The target was a bacterial AMP nucleosidase, or possibly one domain of that enzyme. The site considered here was a largely helical surface, bordered by loops, that mixed nonpolar and charged side chains.

Target sequence: MSVVITVFGSGRVREEDALYRGAMRFGQLLGAAGFGIATGGYSGVMEAVLRGAALYPVRRIGVVTAALSARPANPYVDELVTVHSYIERLQKLVEIGVAYILFPGGTGTLLELFAVWALRERNLLPDKPIICVGQGWQPLLQAVVEAFPEAGASRHLVRVVETPEQAFEELRQAMRRLGWTGEGARTSETLNPSKGLDDEGTMA

The binder was a nanobody of 116 residues, starting from this sequence: QVQLVESGGGLVQPRGSLRLSCAASGFTISNGVMSWYRQAPGKEREMVSTIIILFNIKNYSDSVKGRFTISRDNAKNTVYLHMNSLKPEDTAVYYCNAFDDIDNPWGQGTQVTVSS

Structure prediction before any mutation:
């Protein structure tokens, strides 16, 4: 049974956009490493990341609600979760994933970021990694801390990387530091036993 | 043009060994995700093994874990599947797969037949 990673991002990017292809690449890395994926189940990044994982025998979860859209889930969802409200959808996505990967998107993606960031800040969520991927995040988060200095104290909870490969590497390192060997998890650590963070992960 | 060419299949006795090769051209495997799949008669194609070459992360299906090993030679732009302790149920056409920016190319397949 696979550990599930929640991925957020734009619902509007198309196949020819670099963002779509980057999300698909990330999905391939997750799938090849044996990670399941949860998304909001619709188009754009939510579709691309599941498409990238579709060749691999991992869970591809879509969390959907008619309150947001009457459209069907994208065709790469193989496990559908239907909820009744927008907030319930967010809650389910947060609960399913052991880590959160955020590609650029709209206000819905920003809501998702600030939800997991605030919950981590208040210790209302386990130490689940929060990783933002791609252009736009660094200047955005800089502006947030400049406008609202209180966010600066917990800014370290949010990692920013530029590429899908960097996001995958950051995810693996964070999960090892946290000692993820949980039930049903198939982590990539079995092929890299010499990583020094394994010992510190067990102390978390 | 991206191409994958499998080789090394054949007829082998139970508990025997084979090494399959997948030679890639038109792209460099060093940053790739390379996989072996197989399809037995009347069955769906199934994943056998994957390697994320950049990170040297290898995965195996439960049916082959402990018996098969995936490896690569970046200088030869080639991925291998080392198959040991072969069983009749390993009889299948074995396919190599790669991630490419545009396509997920497949090789033509190589037949592995395990019989007494």
């Amino acid at each position: 049974m696979s550990v599930v990673i929640t991925v957020f991002g734009s619902g509007r990017v198309r196949e020819e956009d670099a963002l779509y292809r980057g999300a698909m690449r990330f999905g391939q890395l997750l799938g090849a490493a044996g990670f399941g994926i949860a998304t909001g189940g619709y188009s754009g990044v939510m579709e691309a990341v599941l498409r990238g994982a579709a060749l691999y025998p991992v869970r591809r979860i879509g969390v959907v609600t008619a309150a947001l859209s009457a459209r069907p889930a994208n065709p790469y969802v193989d496990e559908l979760v239907t909820v009744h409200s927008y907030i319930e959808r967010l809650q389910k996505l947060v609960e399913i994933g052991v880590a959160y990967i955020l590609f650029p998107g709209g206000t819905g993606t920003l809501l998702e970021l600030f939800a997991v960031w605030a919950l981590r800040e208040r210790n209302l969520l386990p130490d689940k990694p929060i990783i933002c991927v791609g252009q736009g995040w660094q200047p955005l988060l800089q502006a947030v801390v400049e406008a609202f200095p209180e966010a600066g104290a917990s800014r370290h909870l949010v990692r920013v990387v530029e590429t899908p490969e960097q996001a995958f590497e950051e995810l693996r390192q964070a999960m090892r530091r946290l000692g993820w060997t949980g039930e049903g998890a198939r982590t990539s650590e079995t092929l890299n036993p010499s990583k020094g963070l394994d010992d510190e992960g067990t102390m978390a | 043009q991206v191409q994958l060419v499998e080789s090394g299949g054949g007829l082998v006795q139970p508990r025997g060994s084979l090494r399959l090769s997948c030679a890639a051209s038109g792209f460099t495997i060093s940053n790739g995700v390379m996989s072996w799949y197989r399809q037995a008669p009347g069955k769906e194609r199934e994943m056998v093994s994957t390697i994320i070459i950049l990170f040297n992360i290898k995965n195996y299906s439960d049916s082959v874990k402990g018996r098969f090993t995936i490896s690569r030679d970046n200088a030869k732009n080639t991925v291998y599947l080392h198959m040991n302790s072969l069983k009749p149920e390993d009889t299948a056409v074995y396919y190599c797969n790669a991630f490419d920016d545009i396509d997920n190319p497949w090789g033509q397949g190589t037949q592995v037949t395990v019989s007494s």

Residues are numbered sequentially along each chain, not by an antibody scheme. All structures and binding effects below were inferred by computation, and none was measured. A script chose the swaps, building each design on the running best.

## Design 1: G32A and N104T

The first design combined G32A in CDR1 with N104T in CDR3. The starting nanobody had no reliable pose, so neither old residue had contacts to assign. The takeaway was a large improvement in predicted binding, and this became the running best. Neither Ala32 nor Thr104 of the binder touched the target consistently, leaving the gain unexplained by their contacts.

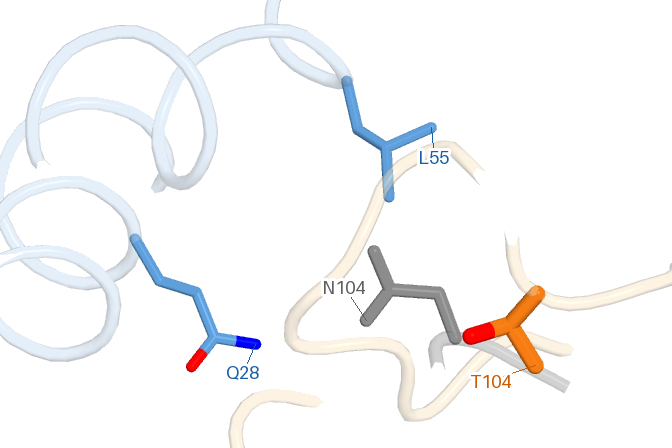
N104T is shown with target Gln28 and Leu55, with the old side chain gray, the new one orange and target residues blue. The close-ups each come from a single predicted structure, whose polar contacts are dashed; the discussion ignores those that don't recur across predictions.

## Design 2: N56D and I57V

In CDR2, N56D replaced an asparagine that grazed target Ser194 and Asp199, while I57V shortened a side chain resting on target Phe168 and Arg172. The prediction called for enhanced binding, and both swaps were kept. The pose shifted, leaving binder Val57 against target Arg172 and binder Asp56 near target Asp199. Since like charges repel, the benefit may have come from the repositioning.

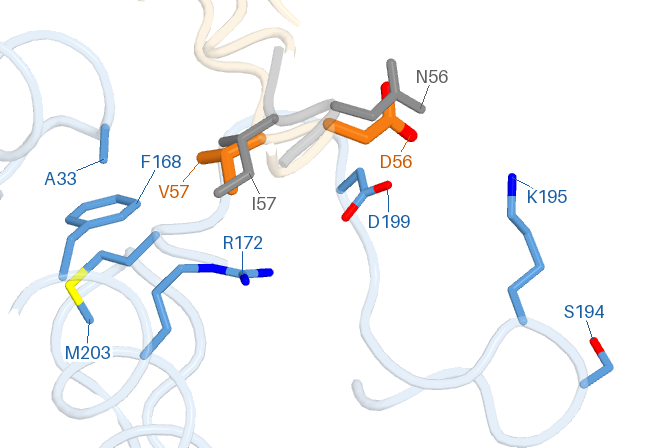
I57V and N56D are shown with target Phe168, Arg172, Ser194 and Asp199.

## Design 3: N31T and T50L

N31T altered a CDR1 residue with a backbone hydrogen bond to target Arg25, and T50L a CDR2 residue lying against target Ala32 and Tyr56. The computed verdict was strongly destabilizing for binding, so the running best stood. No dependable pose emerged. Leucine may have been too large for the threonine's place, although the swaps were not tested apart.

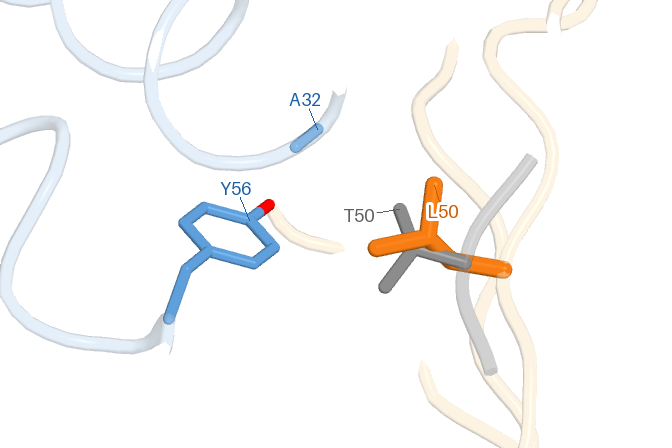
T50L is shown with target Ala32 and Tyr56.

## Design 4: V57Q and N97Y

V57Q replaced the valine on target Arg172, and N97Y a CDR3 asparagine with no stable partner. Modelled binding deteriorated, and neither swap was retained. In a shifted pose, binder Gln57 met target Trp180 and hydrogen-bonded to the Gly182 backbone, while binder Tyr97 reached target Leu55. Binder Ile102 lost its hold on target Ala54 and Leu55, suggesting that the new contacts displaced more useful ones.

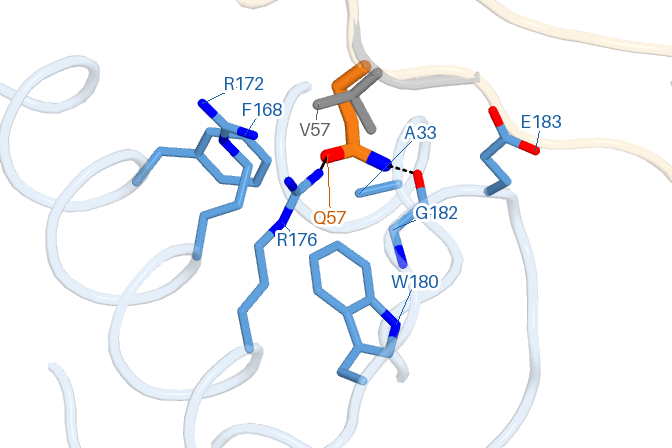
V57Q is shown with target Arg172, Trp180 and Gly182.

## Design 5: I52Y and D56S

I52Y changed a CDR2 isoleucine nestled among target Leu29, Ala32 and Phe168, and D56S removed the charge near target Asp199. The pair was predicted to reduce binding sharply and was discarded. The binder could not be placed reliably, perhaps because tyrosine was too bulky for that nonpolar patch.

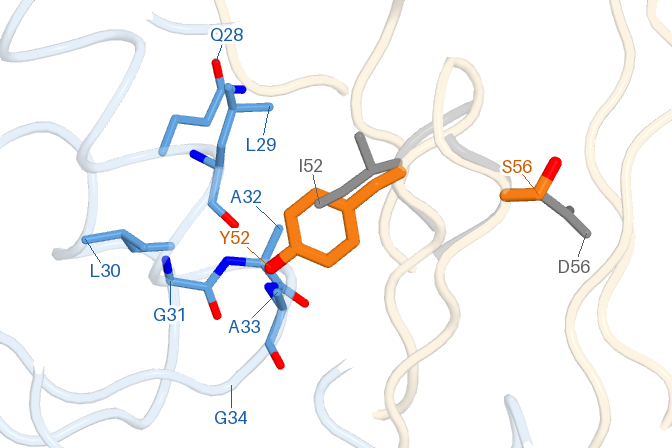
I52Y and D56S are laid onto the earlier pose, beside target Leu29, Ala32 and Ala33.

## Design 6: F55S and D101W

F55S removed a CDR2 ring lying across target Glu165, Phe168 and Glu169, while D101W enlarged a CDR3 residue that brushed target Arg51 and Leu55. The swaps were computed to be highly destabilizing for binding, and the running best was unchanged. No trustworthy pose remained. Either the lost aromatic packing or the added bulk could have been responsible.

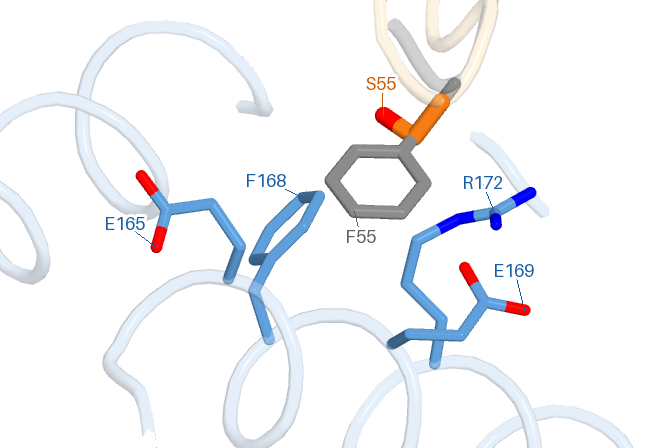
F55S is shown with target Glu165, Phe168, Glu169 and Arg172.

## Design 7: N31S and D56E

N31S shortened the residue hydrogen-bonded to target Arg25, and D56E lengthened the acid near target Asp199. Predicted binding held roughly steady, and the swaps were not adopted. Although the pose moved, binder Ser31 kept the backbone hydrogen bond, while Glu56 found no lasting target contact. Both positions appeared to tolerate these modest changes.

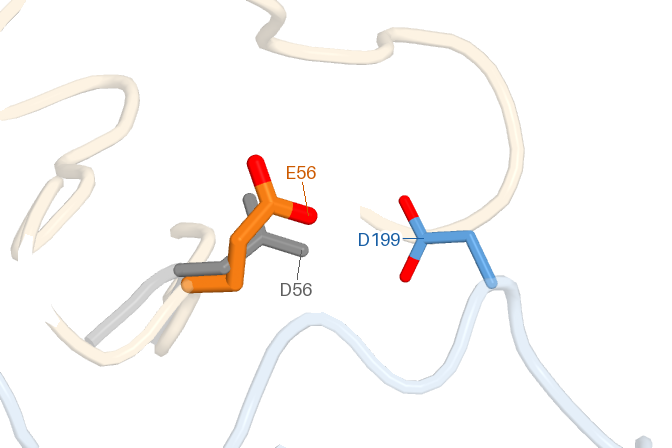
D56E is shown with target Asp199.

## Design 8: L54E and D56P

L54E replaced a CDR2 leucine resting on target Glu165, and D56P the aspartate near target Asp199. The prediction was for greatly reduced binding, and the design was set aside. With no reliable pose, the cause could only be inferred: the new glutamate may have repelled target Glu165, or proline may have distorted the loop.

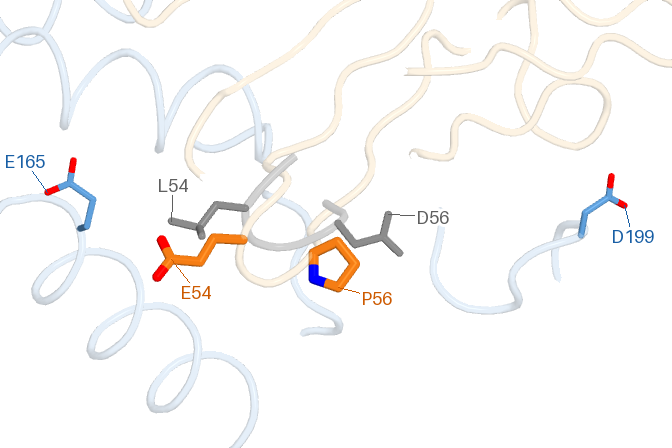
L54E and D56P are shown with target Glu165 and Asp199.

## Design 9: D100L and I102L

In CDR3, D100L replaced an aspartate skimming target Met24 and Gln28, and I102L reshaped a side chain on target Ala54 and Leu55. The computed verdict was stabilizing for binding, making this the running best. The pose shifted, and binder Leu102 now lay against target Glu15, Arg21 and Met24, while binder Phe99 gained packing on target Gln28, Gly52 and Tyr56. Binder Leu100 had no persistent contact, so the gain probably reflected a resettling of CDR3.

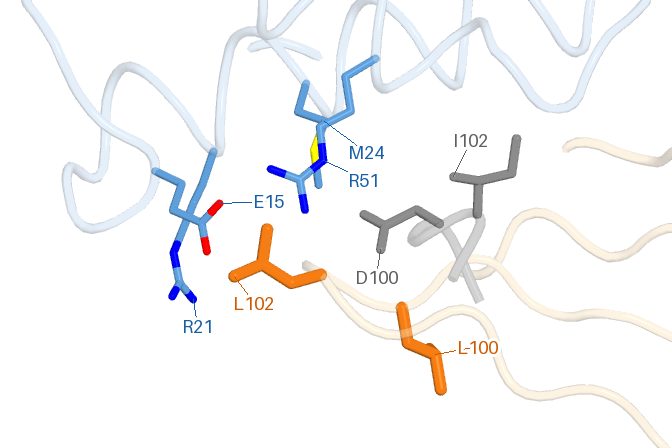
I102L and D100L are shown with target Glu15, Arg21, Met24 and Arg51, with the old binder laid onto the new pose.

## Design 10: V57P and F99L

V57P changed the valine on target Arg172. F99L replaced a phenylalanine that touched target Met24, Gln28, Gly52, Leu55 and Tyr56 and made a backbone hydrogen bond to Gln28. Predicted binding deteriorated severely, and both swaps were dropped. No pose could be assigned with confidence. Proline may have strained CDR2, or leucine may have fitted the ring's space poorly.

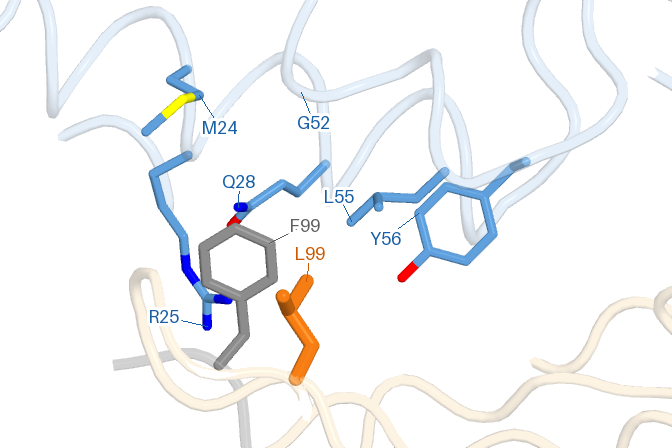
F99L is shown with target Met24, Gln28, Gly52, Leu55 and Tyr56.

## Design 11: A32L and V57F

A32L enlarged a CDR1 residue without a steady contact, and V57F the valine on target Arg172. The pair was predicted to reduce binding and was not kept. Binder Leu32 grazed target Arg25, binder Phe57 met target Ala33 and Arg172, and binder Tyr37 and Trp106 reached target Leu55. However, binder Ile52 lost target Ala33, and binder Phe99 lost its hydrogen bond to target Gln28. These losses apparently outweighed the additions.

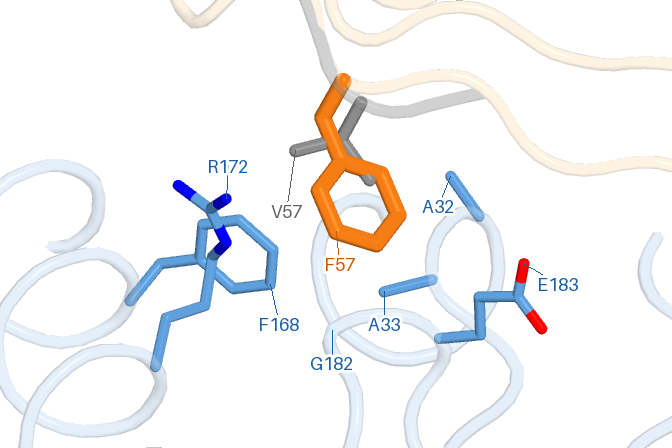
V57F is shown with target Ala33, Phe168 and Arg172.

## Design 12: I52V and F99I

I52V trimmed the side chain among target Leu29, Ala32, Ala33 and Phe168, while F99I replaced the ring spanning target Met24, Gln28, Gly52, Leu55 and Tyr56. The modelled effect on binding was strongly destabilizing, so the running best stood. In an altered pose, binder Val52 retained only target Leu29, and binder Ile99 kept target Gln28, Leu55 and Tyr56 without the hydrogen bond. Binder Val33 and Thr104 also left target Gln28 and Leu55, respectively, suggesting a general loosening.

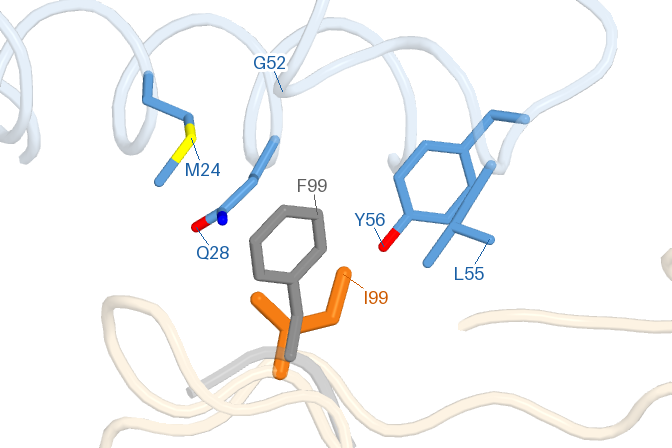
F99I is shown with target Met24, Gln28, Gly52, Leu55 and Tyr56.

## Design 13: V57W and F99N

V57W enlarged the valine on target Arg172, and F99N put an amide in place of the ring beside target Gln28 and Leu55. The takeaway was a steep deterioration in predicted binding, and neither swap survived. As the pose moved, binder Trp57 spread over target Ala33, Phe35, Phe168, Arg172 and Gly182. Binder Asn99 hydrogen-bonded to target Gln28 and Tyr56 but packed only against Gln28. The tryptophan may have displaced the binder, or the polar bonds may have poorly replaced nonpolar contact.

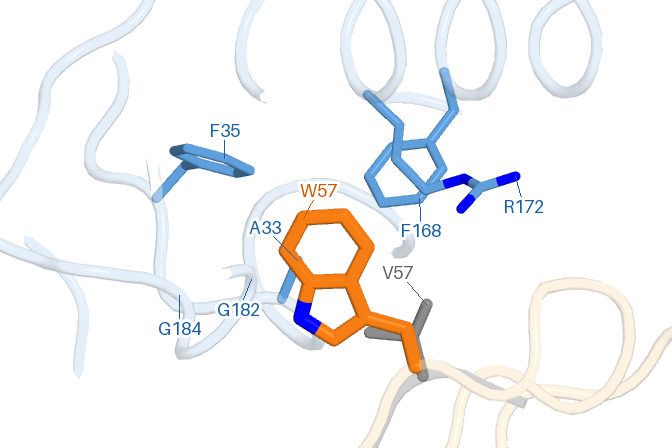
V57W is shown with target Ala33, Phe35, Phe168, Arg172 and Gly182.

## Design 14: V33I and F99P

V33I extended a CDR1 valine touching target Gln28 and Tyr56, and F99P replaced the phenylalanine beside target Gln28 and Leu55. The prediction called for greatly enhanced binding, and this became the running best. In the new pose, binder Ile33 lay along target Arg25, Gln28 and Leu29, while binder Pro99 touched just target Gln28 and Leu55. An aromatic ring was thus dispensable here. Isoleucine may have fitted the helix better and proline may have stiffened CDR3, but their contributions could not be separated.

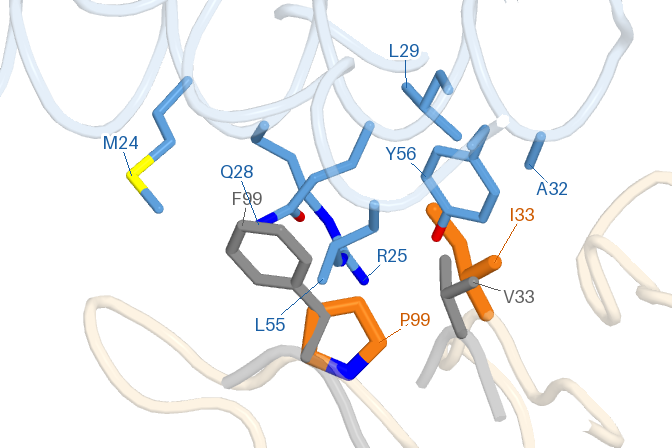
F99P and V33I are shown with target Arg25, Gln28, Leu29, Leu55 and Tyr56.

## Design 15: F55D and D101Q

F55D replaced the ring on target Glu165, Phe168 and Glu169, and D101Q neutralized an aspartate that by now formed a salt bridge with target Arg21. The computed verdict was heavily destabilizing for binding, and the swaps were rejected. No credible pose was found. Placing an acid between glutamates and removing a salt bridge were both plausible causes.

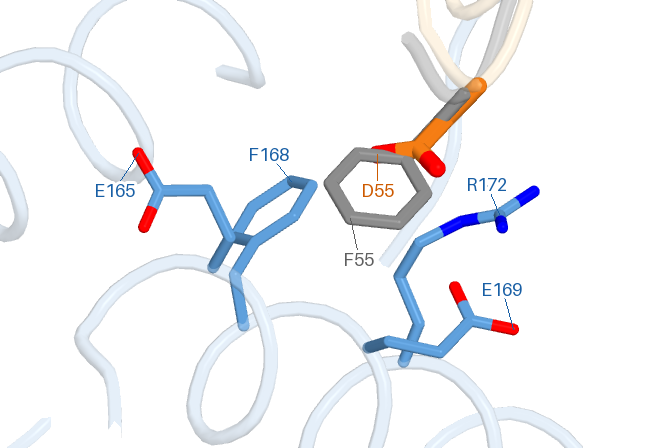
F55D is laid onto the earlier pose, beside target Glu165, Phe168, Glu169 and Arg172.

## Design 16: T50E and L54I

T50E changed the threonine against target Ala32, and L54I the leucine against target Glu165. Predicted binding deteriorated sharply, leaving the running best in place. The binder again lacked a dependable pose. As with T50L, a longer side chain may have crowded target Ala32, though the altered branching at binder position 54 could also have mattered.

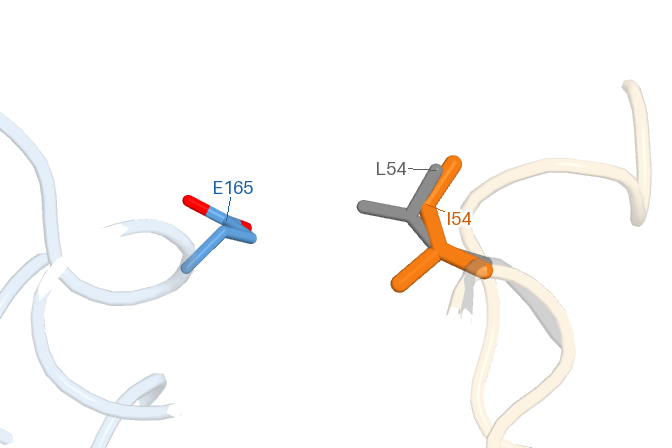
L54I is laid onto the earlier pose, beside target Glu165.

## The resulting interface

Design 14 was the best overall, carrying G32A, V33I, N56D, I57V, F99P, D100L, I102L and N104T. Its interface was modelled with confidence, and its predicted binding far exceeded that of the start.

Final sequence: QVQLVESGGGLVQPRGSLRLSCAASGFTISNAIMSWYRQAPGKEREMVSTIIILFDVKNYSDSVKGRFTISRDNAKNTVYLHMNSLKPEDTAVYYCNAPLDLDTPWGQGTQVTVSS

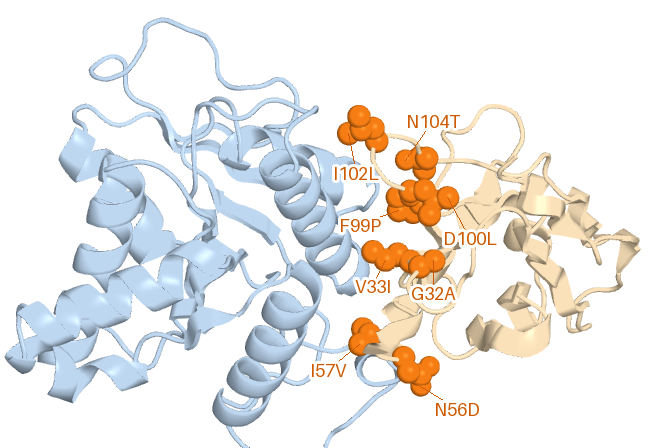
The final complex is shown with the target pale blue, the binder pale orange and side chains that differ from the start as orange spheres.

The predictions favored a mostly nonpolar grip on the target's helices. In CDR2, this meant isoleucine at 52 against target Leu29, Ala32, Ala33 and Phe168, leucine at 54 on target Glu165, and an aromatic ring at 55 across target Glu165, Phe168 and Glu169. Compact side chains suited binder positions 50 and 57. Binder Ile33 and Pro99, favored as a pair, both met target Gln28, while binder Asp101 and Leu102 offered target Arg21 an opposite charge and nonpolar packing. Hydrogen bonds involving the backbone linked binder Asn31, Tyr37 and Asn59 to target Arg25, Leu55 and Ala32, respectively.

Because swaps came in pairs, the cautions remained inferences. The predictions disfavored binders with longer side chains at 50, a larger or smaller one at 52, acids at 54 or 55 facing the target's glutamates, or loss of the ring at 55 or the acid at 101. They also disfavored bulk or proline at 57, and leucine, isoleucine or asparagine at 99. Overall, they favored side chains that fitted together over those that simply touched more of the target.